Client: What is the target, and where does the binder sit?

Consultant: It is the galactose operon repressor of Gracilibacillus boraciitolerans, possibly just one domain. The binder, a 94-residue minibinder, pairs backbone to backbone with two target strands and covers a largely hydrophobic surface of strands and helices. All structures and binding outcomes here are computed, not measured.

Client: Here is the target sequence: MKKLLSRESPDNIGFIAANDPLAIGALKALNEAKIAVPEQVSLIGINDISISKYVYPSLTSIRIEKELMGKTAVNLMMERLRDDRQICKKVFLETSIVKRETT

And the starting binder: DRRYYVLNRNGNVVASSDSDTVDDDDNNVVEDEAEVEVDGYTASVRWRARVRIVRDRRGRRRLRFTFRAHVVVRKGGRVLPPDVEFLVFTNTIE

Predicted complex (target, then binder):
Amino acid sequence: MKKLLSRESPDNIGFIAANDPLAIGALKALNEAKIAVPEQVSLIGINDISISKYVYPSLTSIRIEKELMGKTAVNLMMERLRDDRQICKKVFLETSIVKRETT
Amino acid sequence: DRRYYVLNRNGNVVASSDSDTVDDDDNNVVEDEAEVEVDGYTASVRWRARVRIVRDRRGRRRLRFTFRAHVVVRKGGRVLPPDVEFLVFTNTIE
């Protein structure tokens, strides 16, 4: 984060971090540099962890339904083992953006 | 007109909108995983997110996220044989 800020103008930049903890660390660095979020730099995390709504500014993130995915996988496994299901199933799930204050 | 940078879980830039790498971009993928406990089973959920810059019909730049997830189910450390692939789509971000 610091290296990129020292080499680039901070205006009109967006970051997409692989996960919310990384995004929160980046947010801390931006706040320490007194860079306005979202006005100068916008920031998006992934996985929507519970503390992301409590940071300042609160973190926009993409919610991954990992508990539903796990439950669905277990249910499909049990169905296949219990019933004589011969065809594989593929599951299509929507995800959502939890828009907060970093965008 | 906004520049975008994609950071992997190590904090390294793996793609940016300033270069054609976002458009060329088998390397434009970020990954993570988590474990979830379900009904006495352990489900290991691994996902990959691909981020692309797309243009709508009006020429406006949008971010498209595409997720693919695989789940491995275990009981007591023993991997059980489900083969479920999840395809997950996100709308573009403004």

The first design combines Arg2→Ser and Val88→His in the binder. How does it fare?

Consultant: Arg2 hydrogen-bonds to target Asn12 and Ser42, while Val88 rests on target Thr95. The pair ranks worse than the start, which remains the template, the best design so far. No reliable binding pose emerges, so neither swap can be singled out.

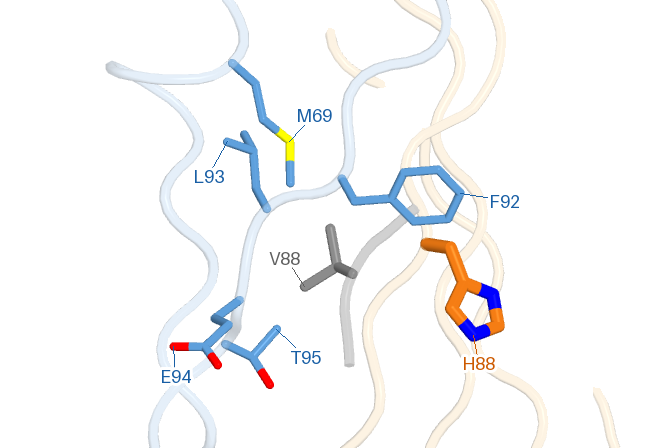
Val88→His near target Met69, Leu93 and Thr95, with the old side chain gray, the new one orange and target residues blue. These views use one predicted model apiece and draw its polar contacts as dashes; the text follows the consensus of the predictions, so the two can differ.

Client: What about Leu7→Phe?

Consultant: Leu7, on the binder's first strand, touches target Phe15 and Leu22. The swap is predicted to be harmful and is dropped. The ring keeps Phe15 and the strand pairing holds, but it trades Leu22 for Met1 and Leu4, suggesting that leucine fits this spot better.

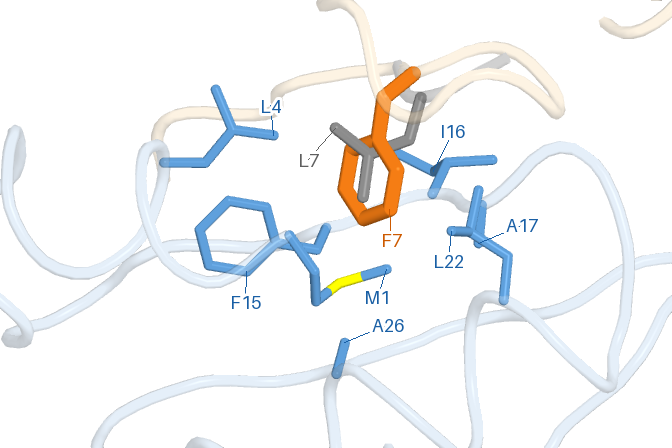
Leu7→Phe with target Met1, Leu4, Phe15 and Leu22.

Client: And Val73→Ala?

Consultant: Binder Val73 lies against a target helix at Ala73, Val74 and Met77. The change is predicted to be harmless, with no gain, so the template stays. Alanine only grazes Val74, so the lost packing probably matters little.

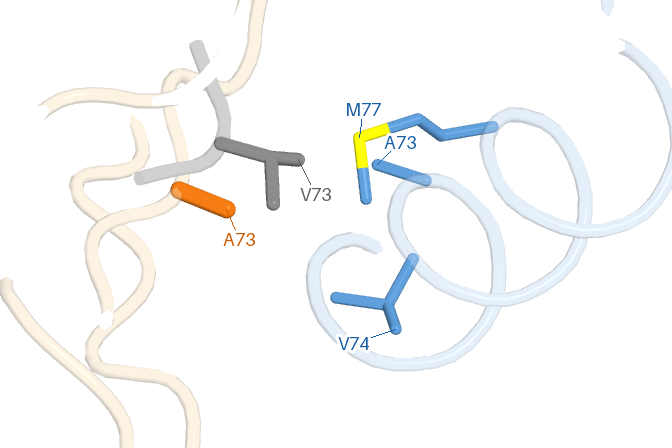
Val73→Ala beside target Ala73, Val74 and Met77.

Client: How do Tyr4→Trp and Pro81→Glu do together?

Consultant: Tyr4, in the first strand, covers target Gly14 and Ile16, while Pro81, in a loop, has no lasting contact. This design ranks better and becomes the template. Tryptophan additionally reaches target Phe15, Ser42 and Ile44, and Glu81 meets Met77 and forms a salt bridge with Arg80. Broader hydrophobic cover, the charge pair or both could be responsible.

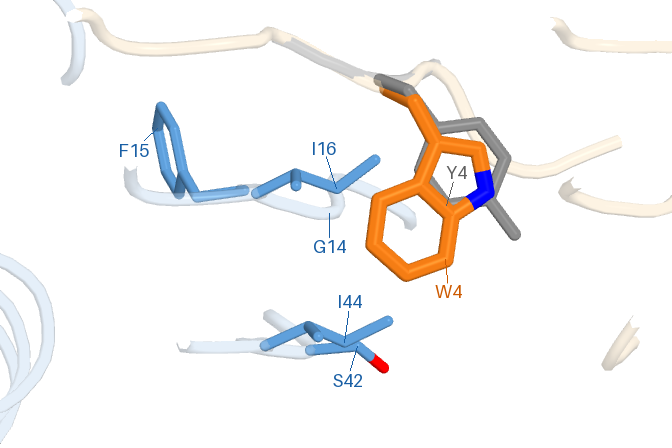
Tyr4→Trp with target Gly14, Phe15, Ile16, Ser42 and Ile44.

Client: What happens with Phe86→Arg?

Consultant: Phe86, on the binder's seventh strand, nestles among target Met69, Thr72, Val91 and Leu93. The predicted effect is negative, and phenylalanine stays. Arginine keeps a backbone bond to Val91 but leaves that cluster and lies near the positive Lys90. Lost packing is the likely cost, perhaps with some repulsion.

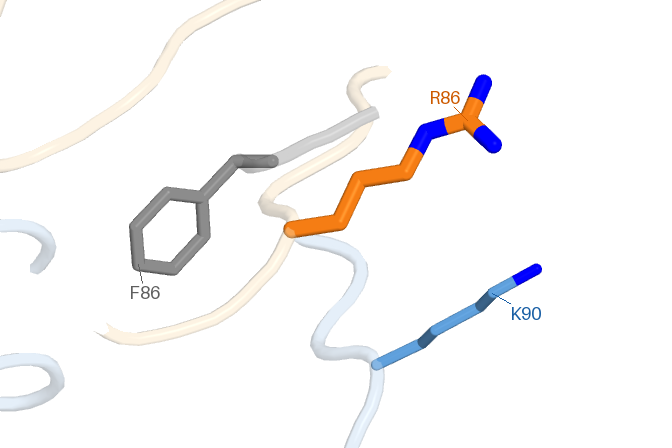
Phe86→Arg near target Lys90, with the old binder overlaid on the new pose.

Client: And Val29→Pro?

Consultant: Val29 sits in a binder loop with no regular target contact. The swap is predicted to be helpful and joins the template. Proline makes no steady contact either, though binder Ala34 regains target Lys66. It may stiffen the loop, but the contacts offer no clear explanation.

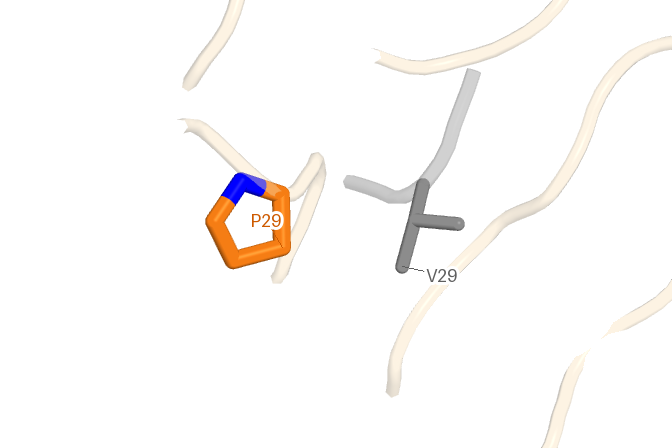
Val29→Pro, with the old binder overlaid on the new pose and no target residue close enough to show.

Client: What does Phe86→Glu do?

Consultant: It replaces the same ring, between the target's Met69 helix and Val91 strand. The design ranks far worse and is discarded. Glutamate forms a salt bridge with target Lys90 but abandons the hydrophobic cluster. Since both charges do badly here, losing the ring's packing seems the main problem.

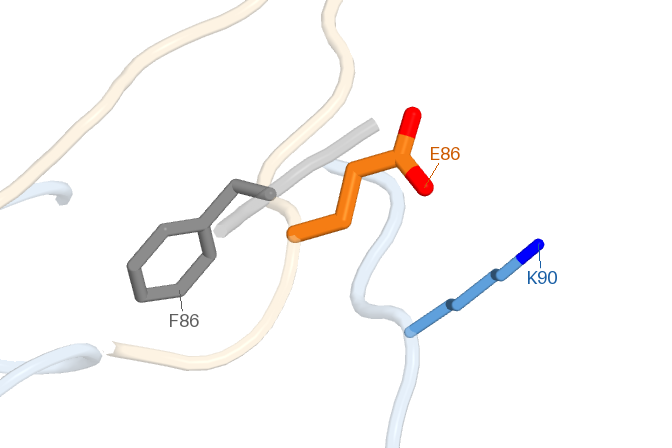
Phe86→Glu near target Lys90, with the old binder overlaid on the new pose.

Client: How about Val38→Ile with Phe67→Lys?

Consultant: Val38 touches the target helix at Gly70, Lys71 and Val74, and Phe67 covers target Ile46, Ile62 and Ile64. Together the swaps are predicted to be very damaging, so neither is kept. Ile38 has the same partners as valine, whereas Lys67 retains only Ile64. A charge on this greasy patch is the likelier culprit, although it is not tested alone.

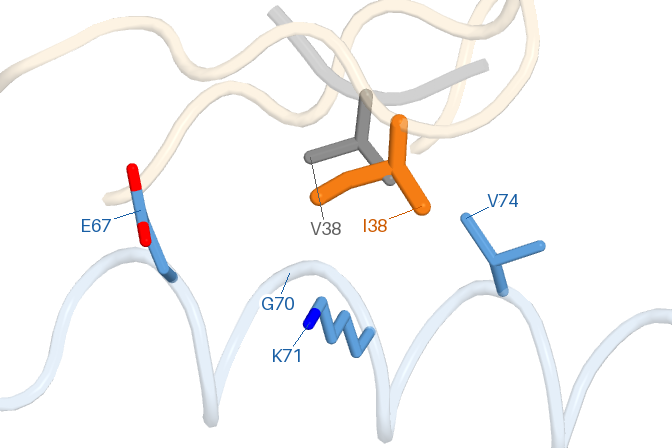
Val38→Ile against target Glu67, Gly70, Lys71 and Val74.

Client: And Arg2→Thr with Trp4→Gln?

Consultant: Arg2 hydrogen-bonds to target Asn12 and Ser42, and Trp4 spans the surface from Gly14 and Ile16 across to Ile44. The predicted effect is strongly negative, leaving the template unchanged. Threonine touches Asn12 and Ile13 without those hydrogen bonds, and glutamine merely brushes Gly14 and Ile16. Either loss could loosen this end of the interface.

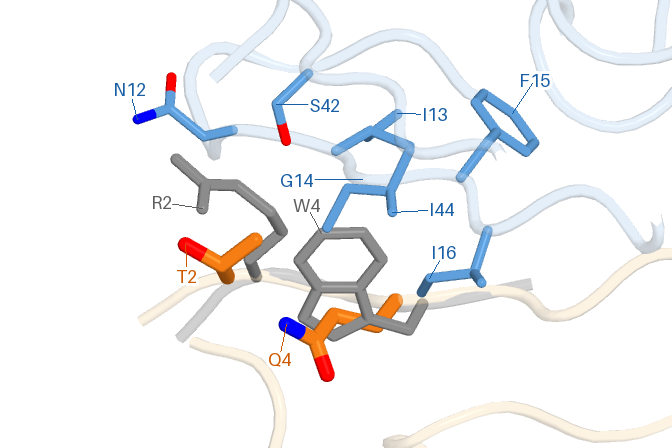
Arg2→Thr and Trp4→Gln with target Asn12, Gly14, Ile16, Ser42 and Ile44.

Client: What comes of Asp32→Lys?

Consultant: Asp32, on the binder's third strand, hydrogen-bonds to Asn19 in a target loop. This swap ranks far worse, so aspartate stays. Lysine finds no stable partner. A short hydrogen-bond acceptor probably suits Asn19 better than a long positive chain, though the reversed charge may also matter.

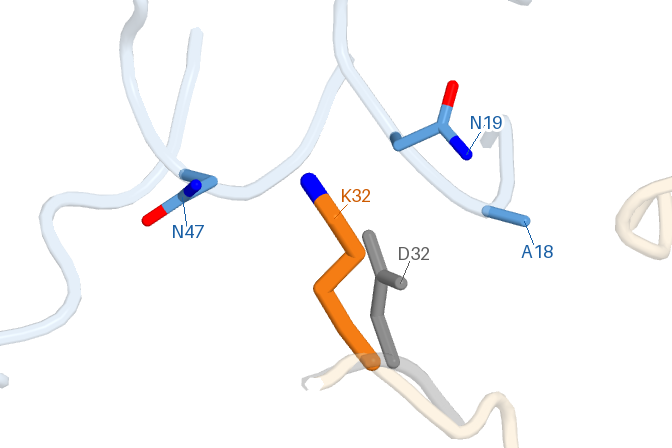
Asp32→Lys near target Ala18, Asn19 and Asn47.

Client: What about Val13→Pro?

Consultant: Val13, in the binder's second strand, has no consistent target contact. The swap is predicted to be advantageous and enters the template. Proline settles against target Met1, Leu4 and Phe15, and neighbouring binder Asn12 hydrogen-bonds to the backbone of Met1. The compact ring plausibly gives the target's N-terminus a nonpolar surface to rest on.

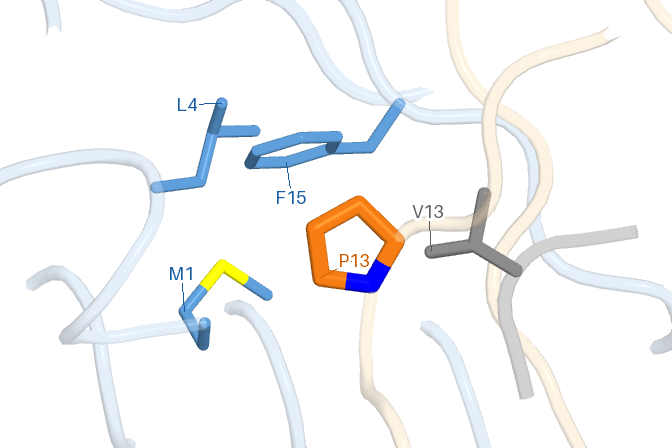
Val13→Pro with target Met1, Leu4 and Phe15.

Client: How do Arg9→Glu, Val88→Phe and Phe89→Gln fare as a set?

Consultant: Arg9 skims target Leu22. Val88 touches target Leu93 and Thr95, while Phe89 lies on Phe92 and makes backbone bonds to that strand. The predicted effect is positive, and all three carry forward. Glu9 still only skims Leu22, and Gln89 keeps just a faint touch on Thr95, but Phe88 extends to Ile64 and Met69. That added hydrophobic packing is a plausible reason, though no swap is isolated.

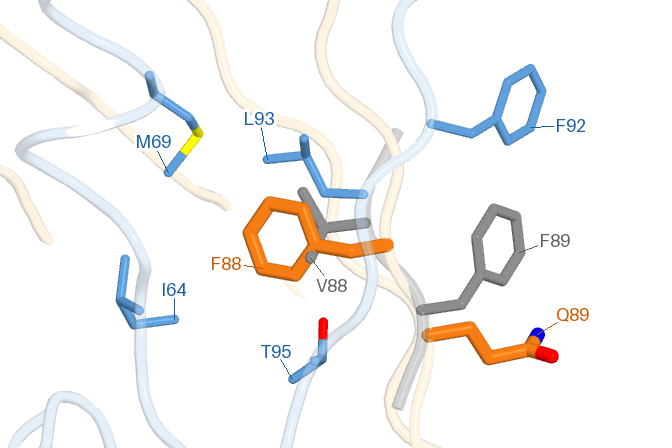
Val88→Phe and Phe89→Gln with target Ile64, Met69, Phe92, Leu93 and Thr95.

Client: And Val36→Ile?

Consultant: Val36, in the third strand, leans on target Lys66 and Glu67. The design ranks worse and is set aside. Isoleucine keeps Glu67 but loses Lys66, so the extra bulk may sit awkwardly against this helix.

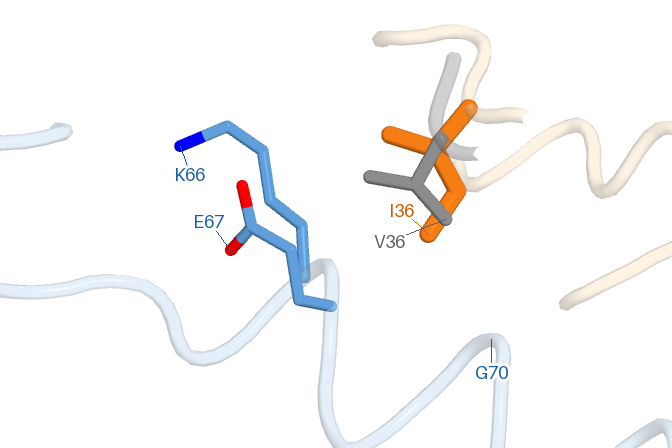
Val36→Ile beside target Lys66, Glu67 and Gly70.

Client: What does Pro13→Lys do?

Consultant: Pro13 nestles against target Met1, Leu4 and Phe15. Replacing it is predicted to be harmful, so proline remains. Lysine, like the earlier valine, makes no lasting contact, which suggests that proline's particular shape is what engages this patch.

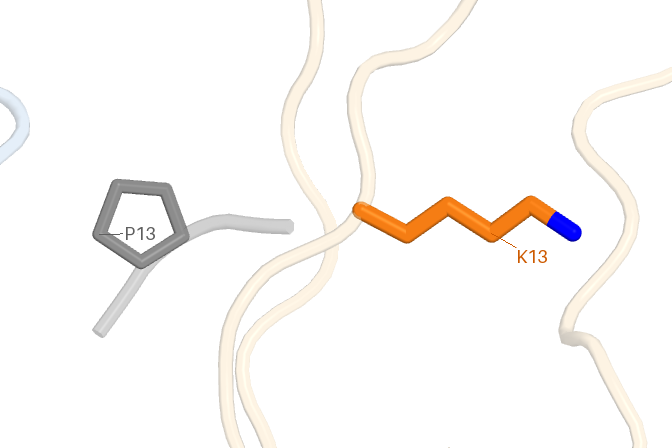
Pro13→Lys, with the old binder overlaid on the new pose and no target residue near enough to draw.

Client: How about Val73→Leu, Leu80→Phe and Leu87→Tyr?

Consultant: Val73 touches target Val74 and Met77, Leu80 also touches Met77, and Leu87 lies on target Lys90 and Phe92. The trio is predicted to be tolerated, ranking about level with the template, which stays. Leu73 adds target Ala73, while the two rings keep their predecessors' partners. Extra size here apparently adds little, unless opposing effects cancel.

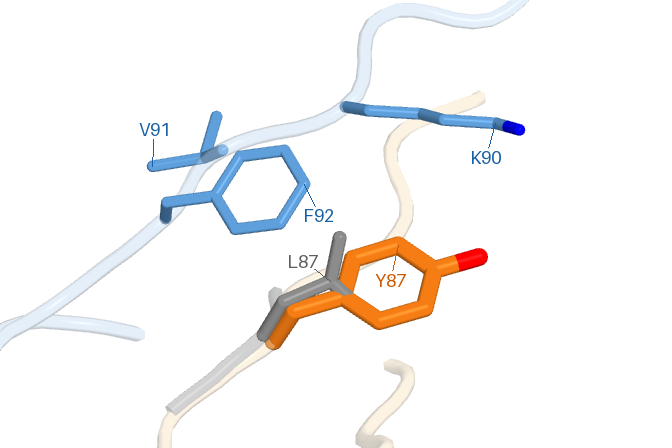
Leu87→Tyr along target Lys90, Val91 and Phe92.

Client: And Phe86→Ile?

Consultant: In this template, Phe86 contacts target Met69, Thr72, Ala73, Val91 and Leu93. The swap ranks worse and is not kept. Isoleucine reaches only Met69 and Leu93. Being hydrophobic is apparently not enough, and the site seems to need the ring's breadth.

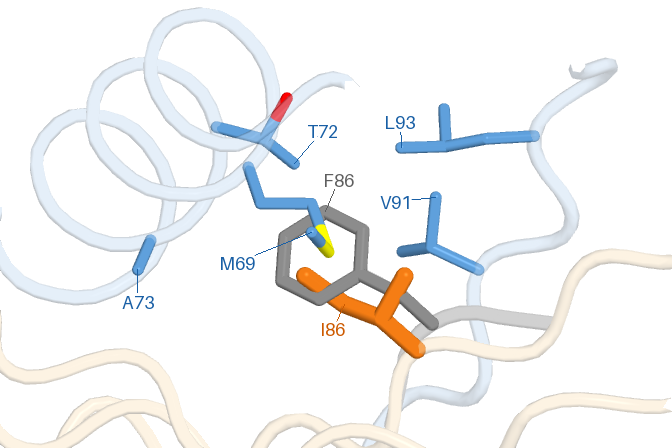
Phe86→Ile among target Met69, Thr72, Ala73, Val91 and Leu93.

Client: Which design is best overall?

Consultant: The one carrying Tyr4→Trp, Arg9→Glu, Val13→Pro, Val29→Pro, Pro81→Glu, Val88→Phe and Phe89→Gln. It ranks far better than the start, and its interface is predicted with confidence. Its sequence is: DRRWYVLNENGNPVASSDSDTVDDDDNNPVEDEAEVEVDGYTASVRWRARVRIVRDRRGRRRLRFTFRAHVVVRKGGRVLEPDVEFLFQTNTIE

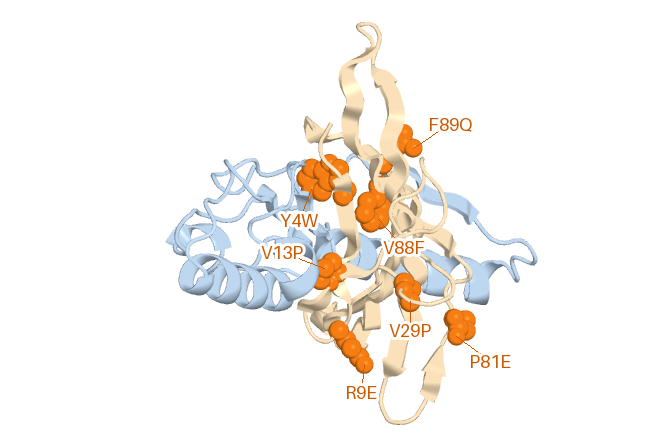
The final complex, with the target pale blue, the binder pale orange and side chains that differ from the start as orange spheres.

Client: So what does this target want from a binder?

Consultant: The predictions favor backbone pairing along the target's Gly14 and Val91 strands, with well-fitted nonpolar side chains between them. The clearest case is binder Phe86, bridging target Met69, Val91 and Leu93. Binder Trp4 over target Ile16 and Ile44, Phe67 on the isoleucine patch and Phe88 near Met69 also look valuable, as does Arg2 by Ser42, though that evidence comes from combined swaps.

Elsewhere they favor binder Asp32 facing target Asn19, Pro13 against the target's N-terminus and Pro29 in its loop. Binder position 73 accepts smaller or larger aliphatic residues. They disfavor extra bulk at binder Leu7 and Val36, lysine at positions 13 and 32, and trading a well-packed ring for a charge, even one that gains a salt bridge.